# Minibinder mutations against the eggless MBD domain

The target was the MBD domain of the Drosophila melanogaster histone-lysine N-methyltransferase eggless.

Target sequence: LDSYSPLAKPLLSGWERLVMRQKTKKSVVYKGPCGKSLRSLAEVHRYLRATENVLNVDNFDFTPDLK

Starting binder sequence: MSKKDRRAIRRAFRIVKASPKESRKIRKIIASMSPKQLRHLARGIRIALRHLKEIRKMSKKERLKQLLNILLSVMPSRKQRRAVRALLN

Here is the predicted structure of the unmutated complex.
């Protein structure tokens, strides 16, 4: 139902998940409260490591379908 | 810091309902933050509050954890992050 899923954690921590659209293409960006944008799991991994964050890569989903 | 930003932070404290001891430690961390960091914190809180329905279903401990996670996302220094992480257990 309204379960506390791993994919909800960034949103509950002040991140926005944005689906960007250019004609037929969609891509996902996570925008942090500090203005940082993460566009791939590799960028997420580097960011989480650099900030010693409690979130992990499993909390992020870059597939644009199935919100 | 604007009135809007102060209200967001105040609202977060009301929702989290941390102990007086925890609240004092968090306020001390906030007092060490720059105006830019405080704007980012307030923005993160407002974004998180879009999900208030889900937040209200959380335990008080989990709500505190979410607030501390926002703090970690806006803090630049290792010293500040360590202070926040100490509250996470």
């Amino acid at each position: 139902l309204d379960s506390y899923s791993p994919l909800a954690k960034p949103l509950l921590s002040g991140w926005e998940r944005l689906v960007m659209r250019q004609k037929t293409k969609k891509s996902v960006v996570y925008k942090g409260p500090c203005g940082k944008s993460l566009r791939s799991l590799a960028e997420v991994h580097r960011y989480l490591r650099a900030t010693e964050n409690v979130l992990n890569v499993d909390n992020f989903d870059f597939t644009p379908d199935l919100k | 810091m604007s009135k809007k930003d102060r209200r967001a932070i105040r609202r977060a404290f009301r929702i989290v309902k941390a102990s007086p001891k925890e609240s004092r430690k968090i306020r001390k961390i906030i007092a060490s933050m720059s105006p830019k960091q405080l704007r980012h914190l307030a923005r993160g809180i407002r974004i998180a509050l879009r999900h208030l329905k889900e937040i209200r279903k959380m335990s008080k401990k989990e709500r505190l954890k979410q607030l501390l996670n926002i703090l970690l996302s806006v803090m630049p220094s290792r010293k500040q992050r360590r202070a926040v992480r100490a509250l996470l257990n």

All structures and effects on binding were computational predictions, not measurements.

1. The first mutant had lysine in place of Arg85, a residue in binder helix 6 that hydrogen-bonded to the backbone of target Glu52. With this mutation, the binder was predicted to bind about as tightly. Lysine kept the bond, suggesting that either long, positive side chain could serve, although packing on target Tyr4, Thr51 and Val54 was lost elsewhere. The starting design remained the reference, the best design so far.

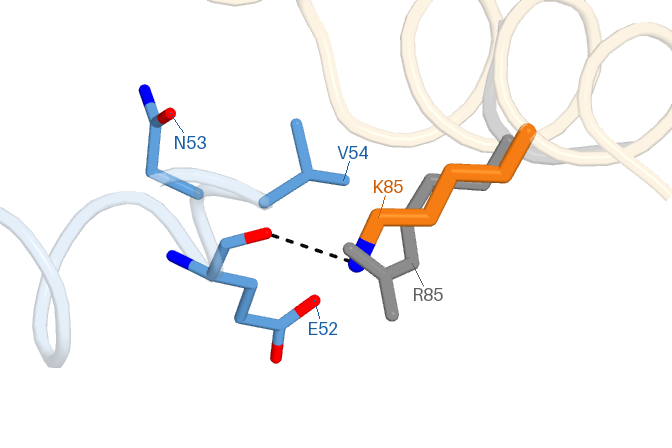
Lysine (orange) in place of Arg85 (gray), with target Glu52, Asn53 and Val54 in blue. Throughout, dashed lines are the polar contacts of just the one model drawn; the description keeps to bonds found in a majority of the models.

2. Tyrosine was put in place of Gly44, which lay in binder helix 3 and grazed target Gly14 and Pro33. Once tyrosine was in the sequence, predicted affinity was far lower, and the mutant was discarded. No reliable bound arrangement emerged, so there were no new contacts to interpret. The large ring may not have fitted where glycine had let the helix approach the target.

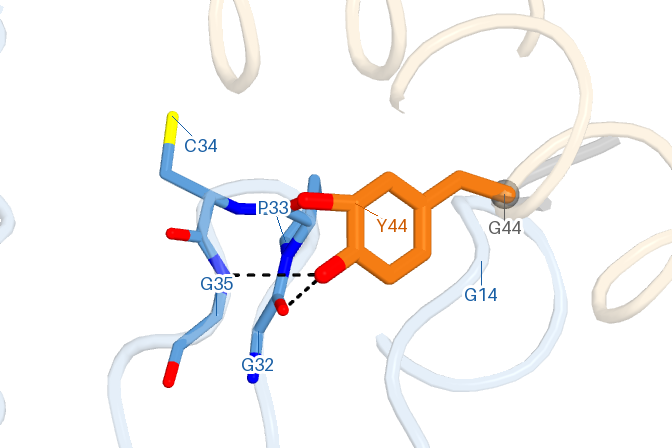
Tyrosine in place of Gly44, with target Gly14, Pro33 and Cys34.

3. Asparagine went in place of Ile47, a helix 3 residue resting against target Gly14 and Glu16. The computed effect on binding was favorable, and this mutant became the reference. Asn47 kept that packing and added a hydrogen bond to the backbone of Gly14. Glycine leaves its backbone accessible, which probably suited a small amide better than a purely hydrocarbon side chain.

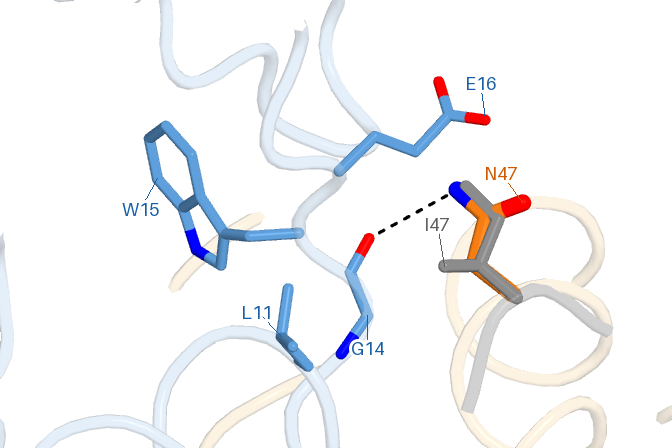
Asparagine in place of Ile47, with target Gly14, Trp15 and Glu16.

4. This mutant carried phenylalanine in place of His40, which lay against target Pro33 and Cys34 from helix 3. The variant brought no real gain or loss in predicted binding and was not kept. Phenylalanine covered the same residues, so one ring apparently stood in for the other. New contacts elsewhere, including binder Lys57 with target Tyr4, gave no net benefit.

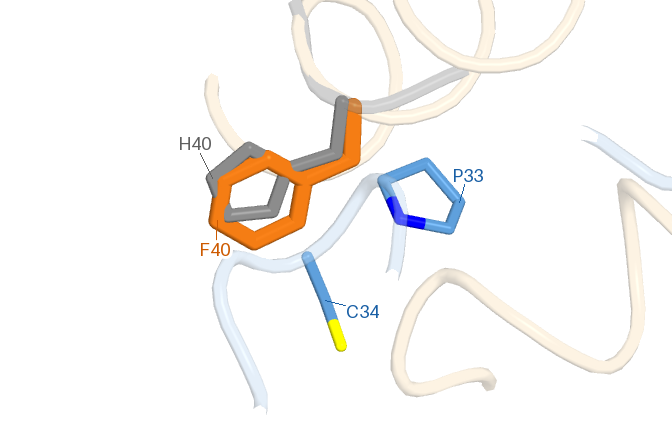
Phenylalanine in place of His40, with target Pro33 and Cys34.

5. Three mutations came together: isoleucine in place of Asn47, methionine in place of Leu49 and isoleucine in place of Val74. Asn47 had bonded to target Gly14, Leu49 in helix 3 had no lasting target contact, and the loop residue Val74 had met target Pro33. When it came to this combination, modelled binding stayed about where it was, and the reference stood. Ile47 kept its packing but lost the hydrogen bond, Met49 stayed off the target, and Ile74 lay against Pro33. Another mutation may have offset the lost bond, but this mutant could not separate their effects.

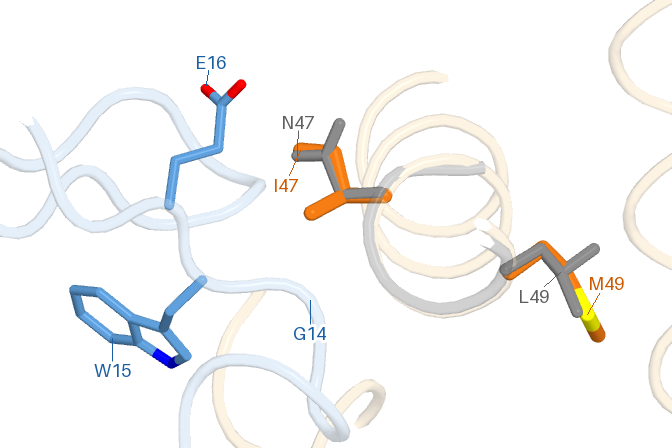
Isoleucine in place of Asn47 and methionine in place of Leu49, with target Gly14, Trp15 and Glu16.

6. Tyrosine in place of Gly44 was next tried alongside binder Asn47, where the glycine still only brushed target Gly14 and Pro33. With tyrosine, the binder was predicted to bind far less tightly, and glycine stayed. The ring pressed against target Gly14, Trp15, Pro33 and Cys34, while binder His40 lost its packing on Pro33 and binder Asn47 its packing on target Glu16. The added bulk probably pushed its helix neighbors out of position.

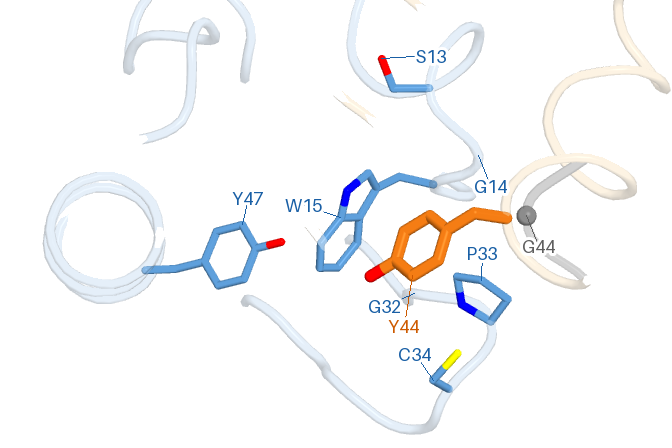
Tyrosine in place of Gly44, with target Gly14, Trp15, Pro33 and Cys34.

7. Leucine was put in place of Gln66, a helix 5 residue that touched target Leu12 and hydrogen-bonded to target Ser13. Once leucine was in the sequence, expected affinity was essentially unchanged, and the reference was retained. Leu66 still met Leu12 but could not bond to Ser13, and binder Ser73 lost its bond to target Trp15. Nonpolar packing, including new contacts from binder Glu54 and Met58 to target Tyr4, may have compensated.

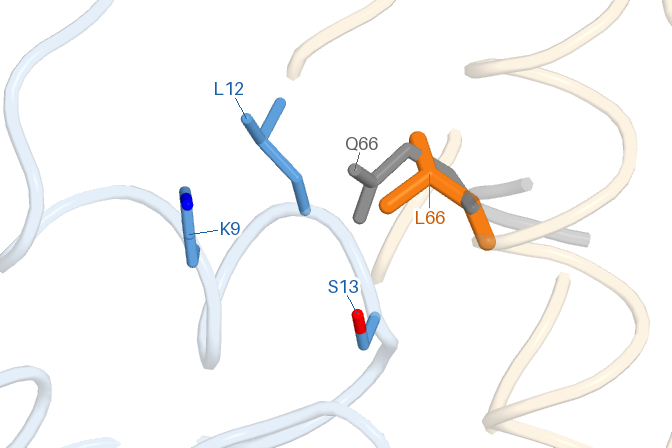
Leucine in place of Gln66, with target Lys9, Leu12 and Ser13.

8. Asparagine went in place of Arg85, which in this reference only skimmed target Glu52. The predicted effect on binding was neutral, and arginine stayed. Asn85 made just a glancing contact with target Val54. Since both lysine and asparagine were tolerated, this position probably contributed little.

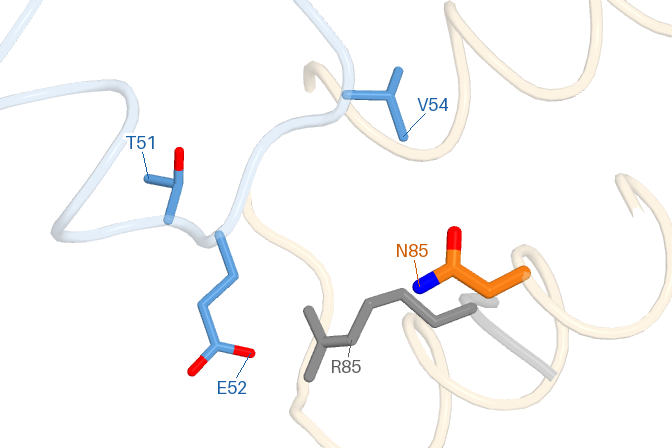
Asparagine in place of Arg85, with target Thr51, Glu52 and Val54.

9. This mutant had asparagine in place of Met75, a binder loop residue lying against target Cys34. The variant was a keeper, predicted to bind better, and became the reference. Asn75 also lay against Cys34, and the only other change was that binder Asn69 left target Val54. These contacts did not explain the gain.

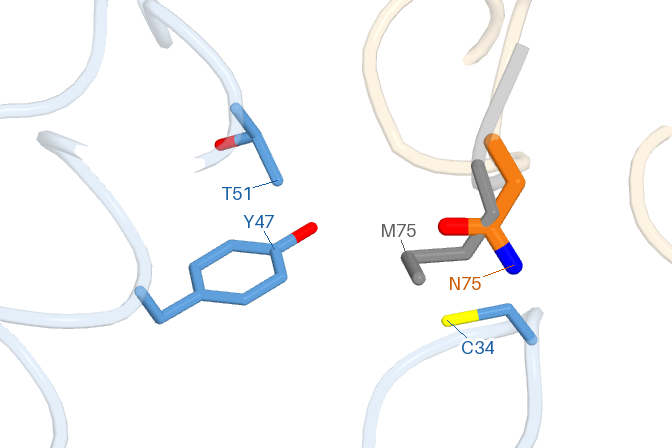
Asparagine in place of Met75, with target Cys34, Tyr47 and Thr51.

10. Aspartate was put in place of His40, which sat against target Pro33 and Cys34. When it came to this mutation, computed binding stayed about level, and histidine was retained. Asp40 held the same contacts despite being smaller and negatively charged, suggesting that the position did not need a ring.

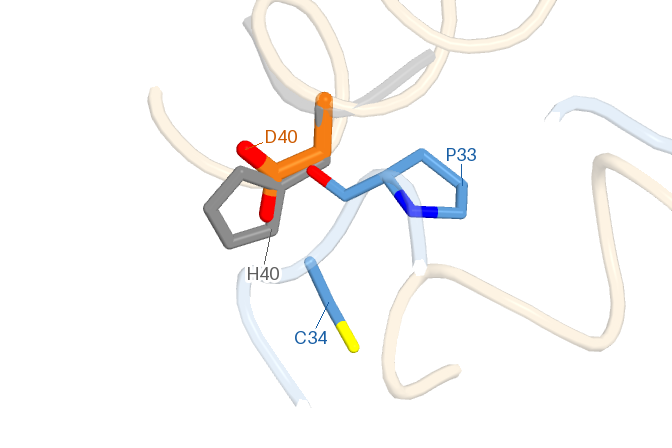
Aspartate in place of His40, with target Pro33 and Cys34.

11. Tryptophan went in place of Lys65, a helix 5 residue with no persistent target contact. With tryptophan, the modelled binder probably bound less tightly, and the mutation was left out. Trp65 reached target Leu1, Lys9 and Val54, but binder Ala48 came away from target Leu12 and binder Asn75 from target Cys34. The large ring may have made its contacts at the expense of the existing fit.

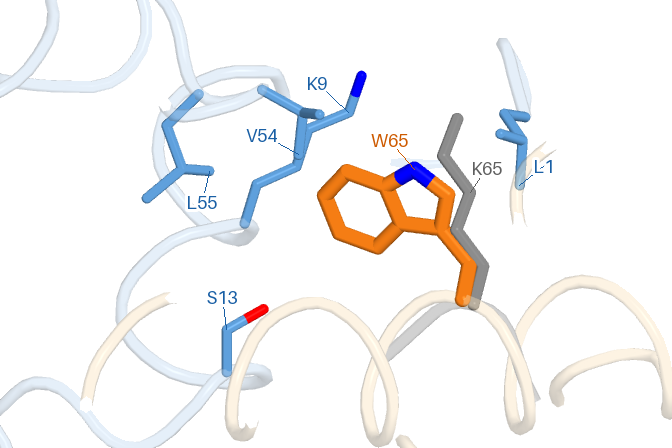
Tryptophan in place of Lys65, with target Leu1, Lys9 and Val54.

12. This mutant carried phenylalanine in place of Val74, which in the current reference lightly touched target Pro33 and Cys34. Once phenylalanine was in the sequence, predicted affinity was far lower, and valine stayed. Phe74 merely grazed Cys34, binder Gln66 and Asn69 lost their hydrogen bonds to target Ser13, and binder His51 left target Leu12. The ring was probably too large to settle here without shifting the binder.

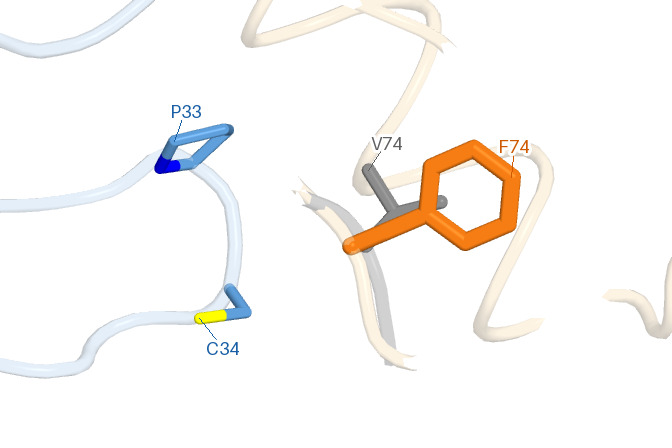
Phenylalanine in place of Val74, with target Pro33 and Cys34.

13. Aspartate was put in place of Arg43, a helix 3 residue that leaned on target Pro33. The computed effect on binding was detrimental, so arginine was kept. Asp43 made no lasting contact with the target, and binder Arg81 lost its bond to the backbone of target Thr51. Aspartate was probably too short to reach Pro33, and the reversed charge may also have been unfavorable near target Glu16.

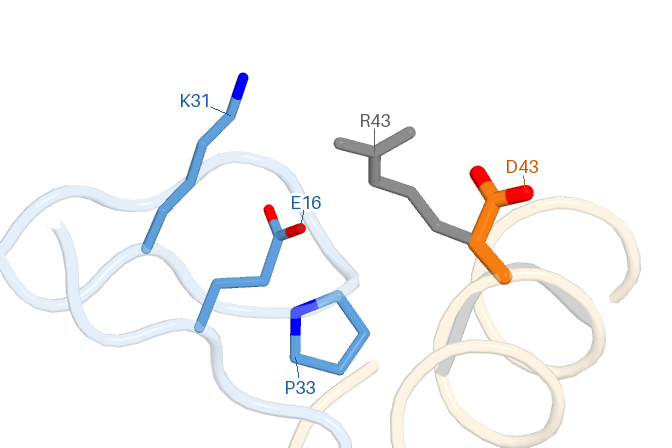
Aspartate in place of Arg43, with target Glu16, Lys31 and Pro33.

14. Phenylalanine in place of His40 was tried with binder Asn75 now present, the histidine still touching target Pro33 and Cys34. The variant showed neither gain nor loss in predicted binding and was set aside. Phe40 kept those contacts, while binder Arg43 left Pro33 and binder Leu88 met target Val54. Position 40 again seemed tolerant of different chemistry.

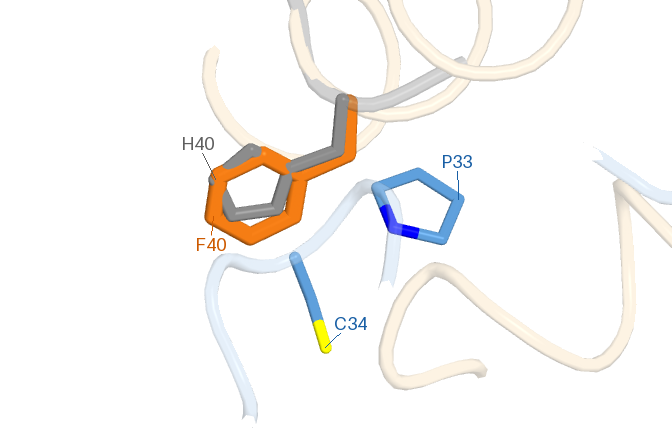
Phenylalanine in place of His40, with target Pro33 and Cys34.

15. Glutamine went in place of Ile70, which rested on target Ser13 from helix 5. When it came to this mutation, predicted binding got far worse, and the mutant was dropped. Gln70 still touched Ser13 and added a hydrogen bond to the backbone of target Leu12, but binder Asn69 and Ser73 lost their bonds to target Ser13 and Trp15, respectively. The new bond probably could not repay the cost of burying a polar group and disturbing its neighbors.

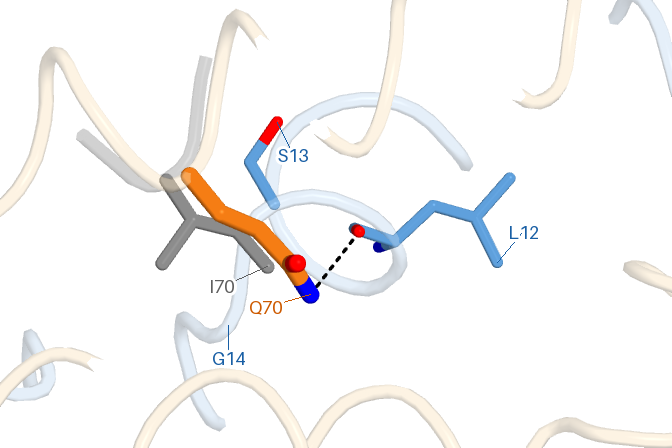
Glutamine in place of Ile70, with target Leu12, Ser13 and Gly14.

16. Isoleucine in place of Val74 was tried alone, at the loop position where valine just reached target Pro33 and Cys34. With isoleucine, the binder was predicted to bind slightly more tightly, and this mutant became the reference. Ile74 made fuller contact with Pro33, and binder Ser73 gained packing against target Trp15. One extra carbon apparently filled a small gap that could not take phenylalanine.

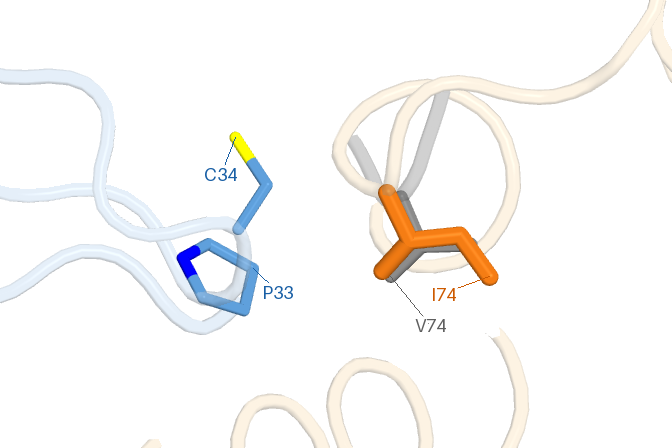
Isoleucine in place of Val74, with target Pro33 and Cys34.

17. This mutant combined asparagine in place of His40, proline in place of Leu52 and leucine in place of Gln66. His40 had touched target Pro33 and Cys34, Leu52 in helix 4 had no regular target contact, and Gln66 had met target Leu12 and bonded to target Ser13. Once all three were in the sequence, expected affinity was slightly higher, and they were kept. Asn40 preserved the histidine's contacts, Pro52 stayed off the target, and Leu66 held Leu12 without the Ser13 bond. Binder Glu54 took over from binder His51 against Leu12, and binder Met58 reached target Tyr4. This repacking may have helped, but no single mutation could be credited.

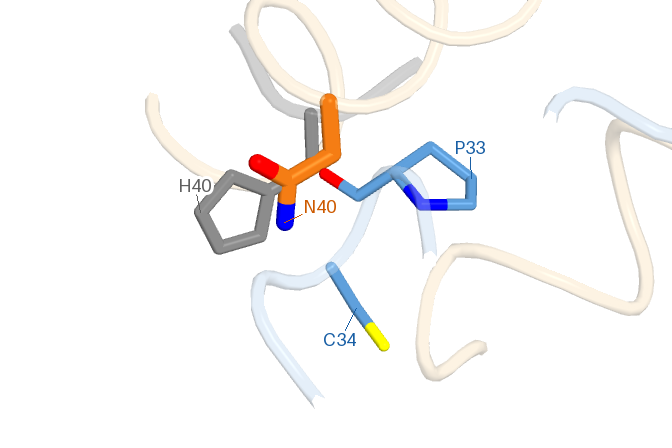
Asparagine in place of His40, with target Pro33 and Cys34.

Mutant 17 was the best design overall, predicted to bind far better than the start through a confidently modelled interface. It differed from the start by Asn40, Asn47, Pro52, Leu66, Ile74 and Asn75.

Final binder sequence: MSKKDRRAIRRAFRIVKASPKESRKIRKIIASMSPKQLRNLARGIRNALRHPKEIRKMSKKERLKLLLNILLSINPSRKQRRAVRALLN

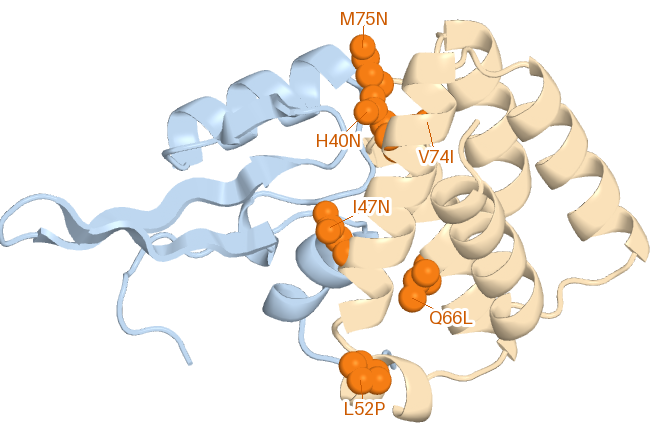
The final complex, with the target in pale blue, the binder in pale orange and the side chains that differ from the start as orange spheres.

The predictions favored a binder that fitted closely over the target from Leu11 to Glu16 and at Pro33 and Cys34. In binder helix 3, that meant glycine at 44, a long arginine at 43 to reach target Pro33, and a small amide at 47 to bond to the backbone of target Gly14. In helix 5 and the following loop, they favored branched, nonpolar isoleucines at 70, against target Ser13, and more mildly at 74, against Pro33. Asparagine was preferred to methionine at 75, for unclear reasons.

Other contacts in the final model came from positions that were never mutated. Binder Arg50 and Arg81 formed salt bridges with target Glu16 and Glu52, respectively, binder Ser73 hydrogen-bonded to target Trp15, and binder Ala48 and Met58 covered target Leu12. Binder positions 40, 66 and 85 also touched the target but accepted varied side chains.

The predictions disfavored aromatic bulk at binder positions 44 and 74, and probably at 65, along with a short acid at 43 and a polar amide at 70. Added contacts tended to help predicted binding when they left the surrounding fit largely intact, whereas several mutants that gained contacts while displacing their neighbors fared worse.